Side-chain swaps in a minibinder against a DUF5666 protein

The surface that the binder covered was made up of several β-strands with their adjoining loops, a short helix and a helix near the N-terminus. It belonged to a DUF5666 domain-containing protein from Acidobacteriota, whose sequence here may be one domain of the whole. The 77-residue binder met it with four strands and a helix. All structures and binding effects were computed rather than measured, and they may be mistaken.

Target sequence: MIWQMSLLDHLRMNKEPNPSNKKPGTTLPGTVEKIIKPTDPSLPEKAQIDVEGADDLYREIRIENTLTDENGNKVGLNEGAQVDVTIEADRADTTKKK

Starting binder: PPKPTITIIPLGEFEIKGKKYRLILARVTLGGNVNVSVIVFNDDDPKEQYIASLESASEEEIEKAAEKLIEEILKKY

Every swap was made in the binder, and each mutant was compared with the template, meaning the best design up to that point.

1. E63Q removed a charge from the binder's helix, where the glutamate rested against target L8. As a result of the swap, predicted affinity was neither gained nor lost. The glutamine kept L8 and also reached target L11, while binder F41 lost target I61. The charge seemed to matter little beside these leucines.

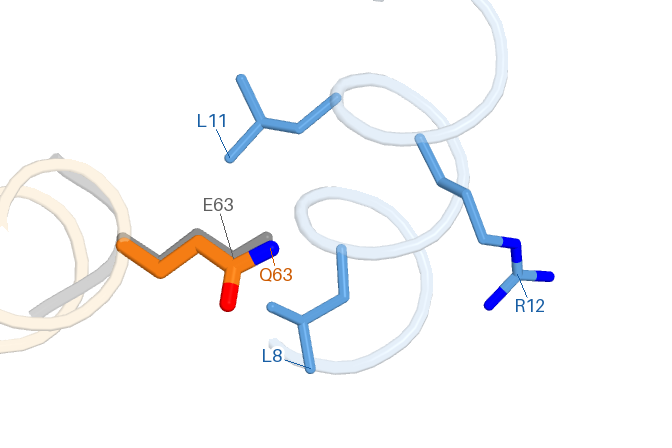
E63Q beside target L8, L11 and R12, with the old side chain in gray, the new one in orange and target residues in blue. Here and below, any dashes link polar atoms that lie close in one sampled model; the text follows the consensus of the predictions, so the two can differ.

2. E59N changed a glutamate in the same helix that only grazed target R12. With this mutant, binding was expected to stay level with the template. The asparagine lay against target K15, and the salt bridge from binder K47 to target E60 disappeared. Position 59 appeared to be peripheral.

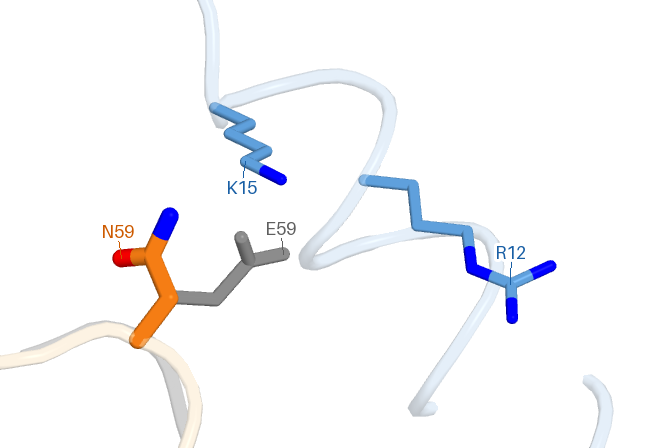
E59N with target R12 and K15.

3. D43G removed the side chain of a loop aspartate that just brushed target L57. Predicted binding after the swap was about the same. The glycine stayed at the fringe of L57, and binder I8 lost target V85. The aspartate had probably contributed little.

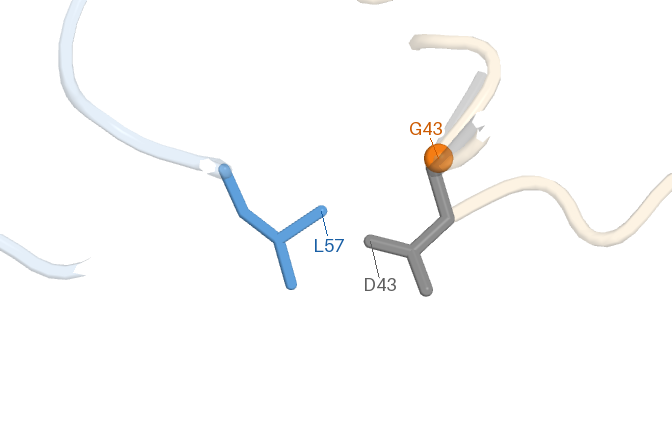
D43G next to target L57.

4. E59D/E63R altered both helix glutamates, the first faintly touching target R12 and the second lying on target L8. The pair was worth a look because, despite reversing a charge, it did not move predicted binding. D59 skimmed target M13, N14 and K15, R63 touched L8 and M13, and binder I62 also gained M13. With acid, amide and base all tolerated, position 63 seemed indifferent to charge.

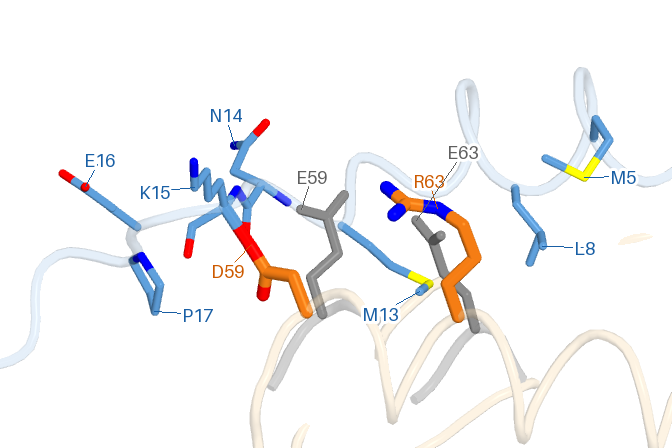
E59D/E63R among target L8, M13, N14, K15 and nearby residues.

5. T5K put a positive charge in the binder's first strand, where the threonine leaned on target D84. The swap brought neither gain nor loss in computed affinity. The lysine made only a glancing contact with D84, so placing opposite charges close together had not sufficed to form a salt bridge.

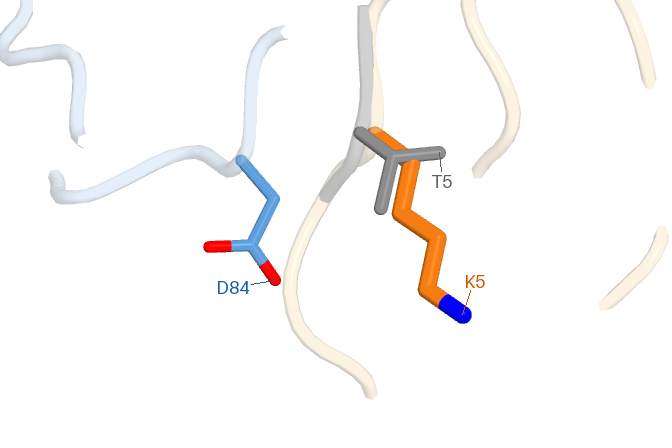
T5K beside target D84.

6. R27D reversed the charge of a second-strand residue that had no lasting contact with the target. Binding was expected to match the template's. The aspartate made no steady contact either, which probably explained the tolerance, although the bridge from binder K47 to target E60 again dropped out.

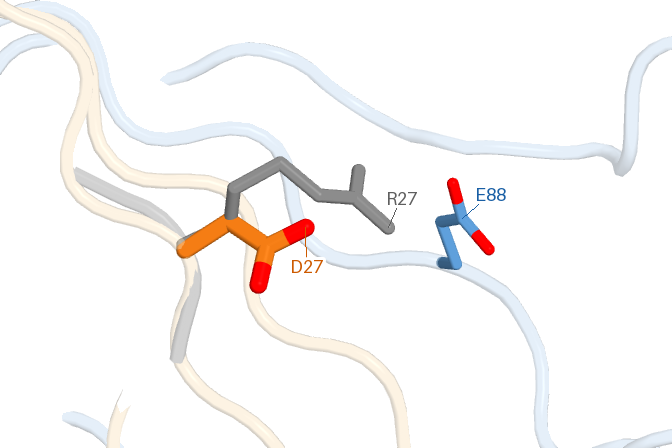
R27D with target E88.

7. Q49R replaced a fourth-strand glutamine that hydrogen-bonded to the backbone of target E60 and R62 and lay against R62. Modelled binding after the swap was weaker. The arginine kept only the bond to E60. Nearby contacts were reshuffled, with binder I51 picking up R62 and binder F41 losing target I61. The likely cause was that an amide can both donate and accept backbone hydrogen bonds, whereas arginine only donates and here brought a positive charge close to R62. The template kept Q49.

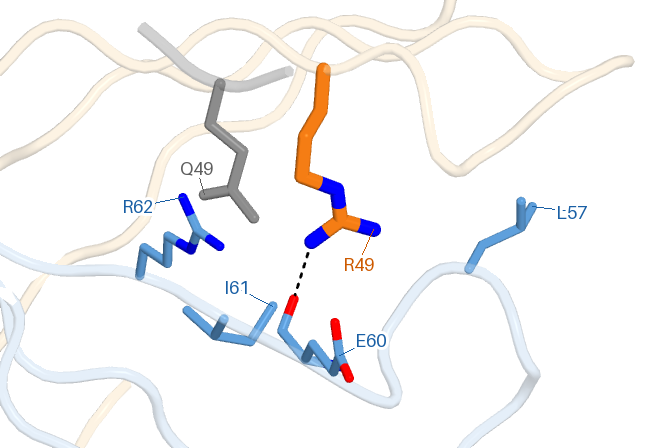
Q49R against target L57, E60, I61 and R62.

8. N35F placed an aromatic ring in the third strand, where the asparagine touched target L67. This mutant left predicted binding where it was. The ring covered L67 and target T68. Binder N33 traded its packing against T68 for a backbone hydrogen bond, and binder L30 lost target D69, so gains and losses may have cancelled.

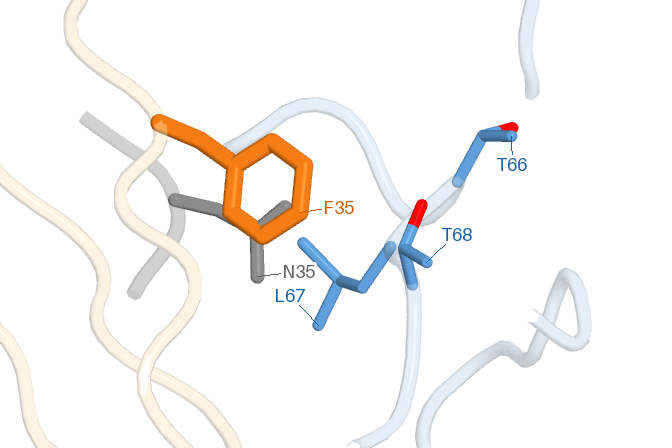
N35F over target T66, L67 and T68.

9. K47R exchanged the loop lysine that formed a salt bridge with target E60. Affinity was predicted to be neither gained nor lost. The arginine kept the bridge but came close to the like charge of target R62, which may have offset any benefit.

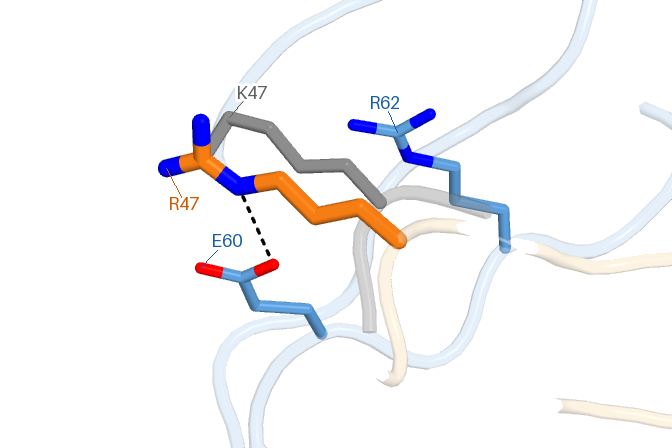
K47R between target E60 and R62.

10. D43H put a ring in place of the loop aspartate at the fringe of target L57. Binding was expected to remain level with the template. The histidine and binder P46 both settled against L57, while binder R22 left it. The leucine seemed to have changed partners with no net benefit.

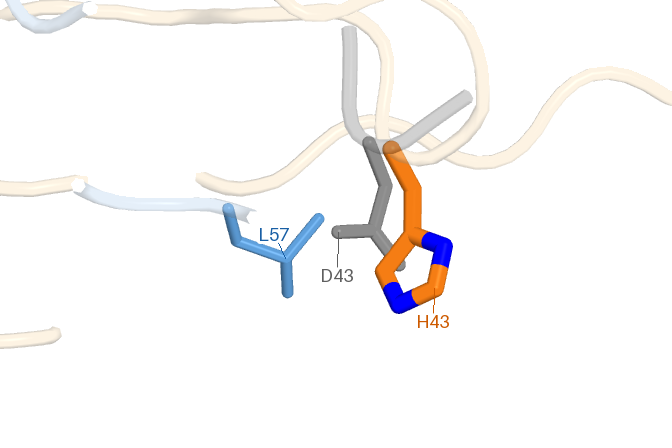
D43H beside target L57.

11. P4M changed the proline just before the first strand, which sat against target L77 and V83 and made a backbone hydrogen bond with target D84. Predicted binding after the swap was weaker. The methionine kept all of this and added target L67, but binder K3 lost target Q82, N33 lost T68 and F41 lost I61. The rigid proline may have held the start of the strand in place better than a flexible chain could. It stayed in the template.

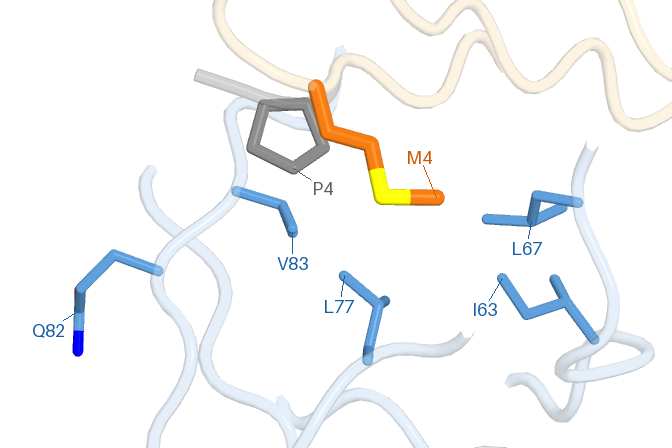
P4M among target I63, L67, L77, Q82 and V83.

12. F41I shrank a third-strand side chain that lay across target L57, Y58 and I61. The swap was worth a look because it improved predicted binding. The isoleucine retained only L57, but binder I8 now reached I61 and binder P46 reached target E60, while binder N35 loosened from target L67. A smaller, β-branched residue suits a strand and may have let its neighbours sit closer. F41I became the template.

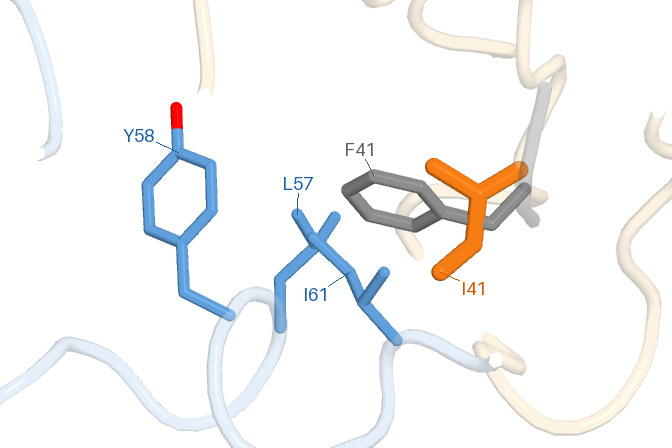
F41I facing target L57, Y58 and I61.

13. I6D put a charge in the first strand, where the isoleucine nestled against target I49 and V85 and its backbone paired with target D84 and T86. Computed affinity was neither gained nor lost, but the binder shifted its pose. D6 ended up near the like charge of target D55, binder T5 moved to target A54, D55 and Y58, and binder K3 left target Q82, V83 and D84. The level outcome thus described a different arrangement and did not show that the original site accepted an acid. I6 was retained.

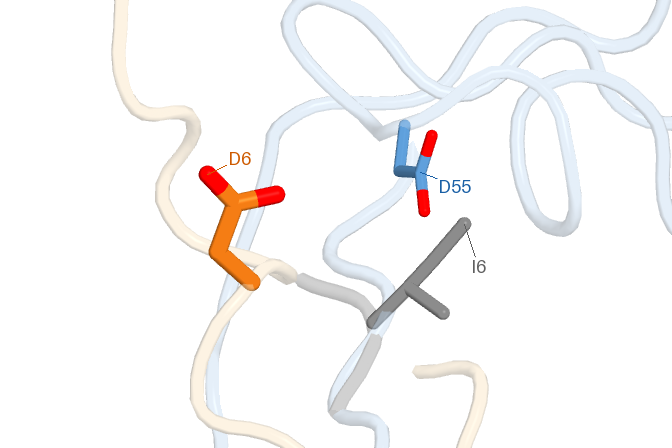
I6D near target D55, with the old binder laid onto the new pose.

14. E15Q neutralised a first-strand glutamate with no stable target contact. The mutant was expected to bind as well as the template. The glutamine also stayed clear of the target, so the interface probably had little use for either residue.

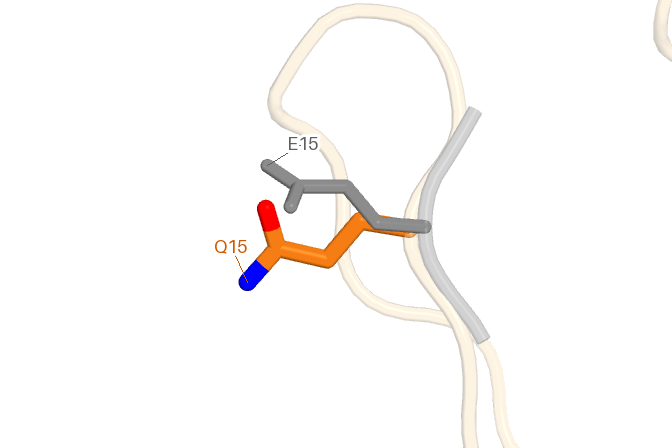
E15Q, with no target residue close enough to be drawn.

15. P10L replaced a first-strand proline that rested on target E88. Modelled binding afterwards was about the same. The leucine touched target Y58 instead, and binder I41 moved from target L57 to I61. Binder I6 lost target V85 and I8 lost I87, so the new hydrophobic contact may have been paid for along the strand.

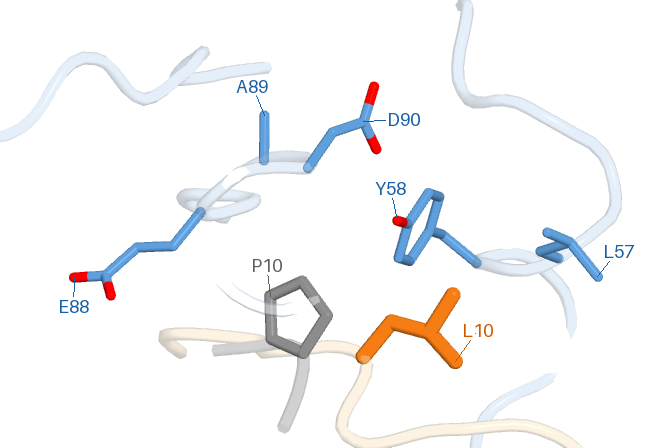
P10L with target L57, Y58, E88, A89 and D90.

16. K47R was tried again, now on the F41I template, where the lysine only grazed target E60 and R62. This time it improved predicted binding. The arginine's own contacts were just as faint. Elsewhere, binder I24 gained target Y58, I39 gained I61 and P46 moved from E60 to L57, while I8 lost I61. Contacts at position 47 did not explain the result, though the contrast with mutant 9 suggested a dependence on the F41I background. K47R joined the template.

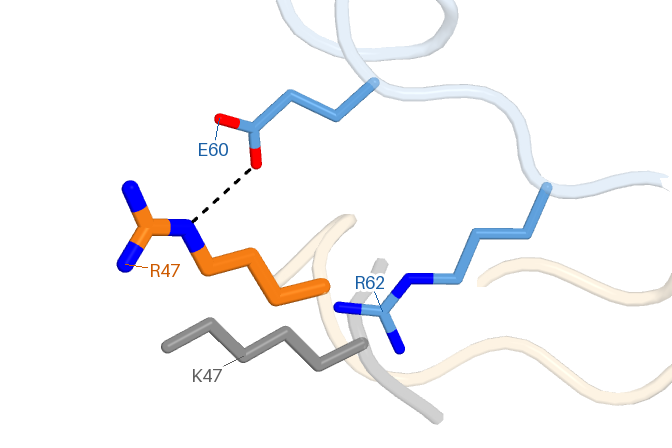
K47R on the F41I template, near target E60 and R62.

17. L30F/N35R changed a second-strand leucine lying on target L67 and D69, and the asparagine that now only skimmed target T66, L67 and T68. As a result of the pair, predicted affinity rose. F30 kept the leucine's contacts and extended to target V75. R35 formed a salt bridge with target E64 and a hydrogen bond to the T66 backbone, and binder P4 gained L67. Fuller hydrophobic packing and the new charge pair were both plausible causes, but neither swap was tested alone. Both were carried forward.

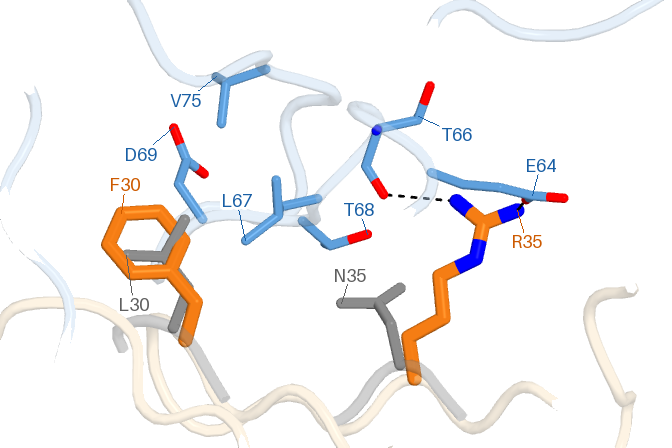
L30F/N35R along target E64, T66, L67, T68, D69 and V75.

18. I8L/I51E altered two strand isoleucines. I8 touched target Y58, V85 and I87 and paired its backbone with T86 and E88, while I51 touched target K46, I63 and E64. Binding was expected to stay level with the template. L8 kept its contacts and added target I61. E51 bridged to K46, stayed on I63 and hydrogen-bonded to the E64 backbone. However, binder P4 lost target L77, I6 lost I49 and V28 lost I63, so polar gains may have been balanced by looser packing.

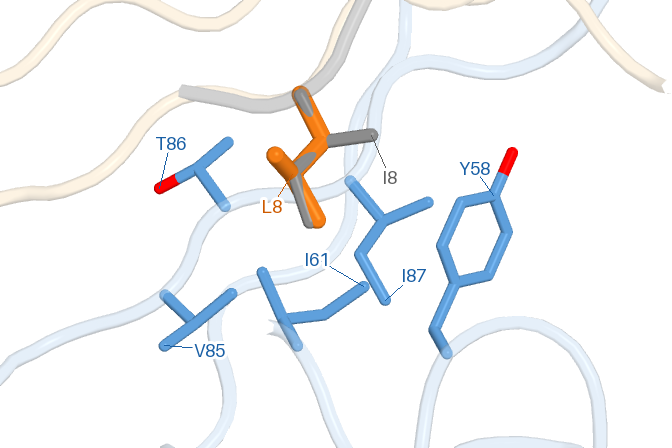
The I8L swap against target Y58, I61, V85, T86 and I87.

19. G31L added a side chain to a loop glycine at the edge of target T68, D69 and E70. Predicted binding after the swap was about the same. The leucine lay on D69 and E70, and binder K3 lost its packing against target D84. Those acidic residues probably offered a greasy side chain little reward.

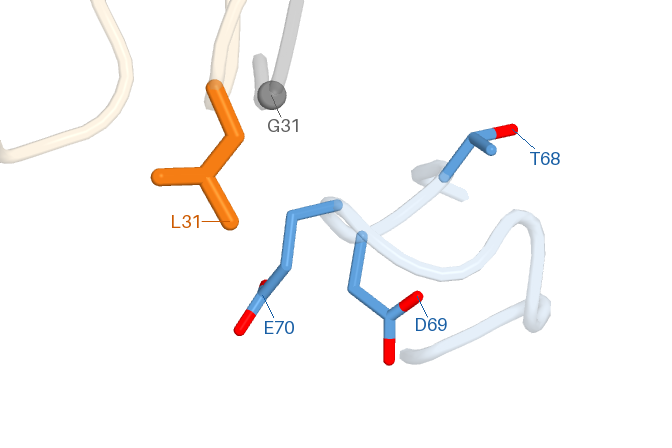
G31L near target T68, D69 and E70.

The best design overall was mutant 17, which carried L30F/N35R/F41I/K47R. It was predicted to bind far better than the starting binder, with a confidently modelled interface.

Final binder: PPKPTITIIPLGEFEIKGKKYRLILARVTFGGNVRVSVIVINDDDPREQYIASLESASEEEIEKAAEKLIEEILKKY

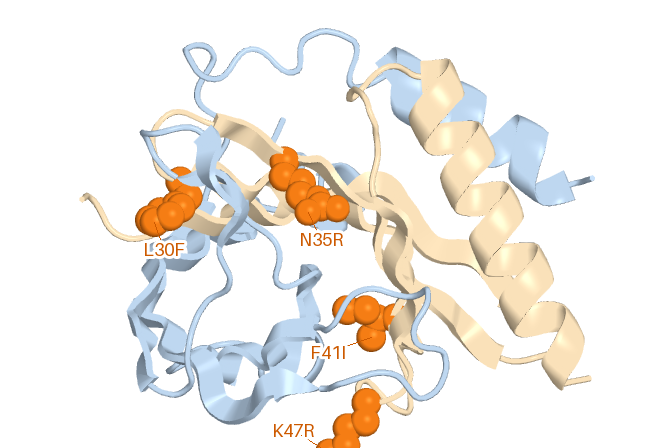
The final complex, with the target in pale blue, the binder in pale orange and the side chains that differ from the start as orange spheres.

The predictions favored a binder whose backbone, at P4, I6 and I8, paired with the target strand from D84 to E88, with proline at position 4 and hydrophobic side chains at 6 and 8. Around target L57, Y58 and I61, they preferred isoleucine to phenylalanine at binder 41, supported by I24 and I39. They also favored glutamine at binder 49 to meet the backbone of target E60 and R62. Once I41 was present, arginine was preferred at 47, and it bridged to E60 in the final model. Phenylalanine at binder 30, over target L67 and V75, and arginine at 35, facing target E64, were favored as a pair.

The predictions argued against arginine at binder 49 and methionine at 4, and an acid at 6 was a risk because it displaced the pose. The swaps tried at binder 5, 10, 15, 27, 31, 43, 59 and 63 offered no predicted gain, even when they added contacts.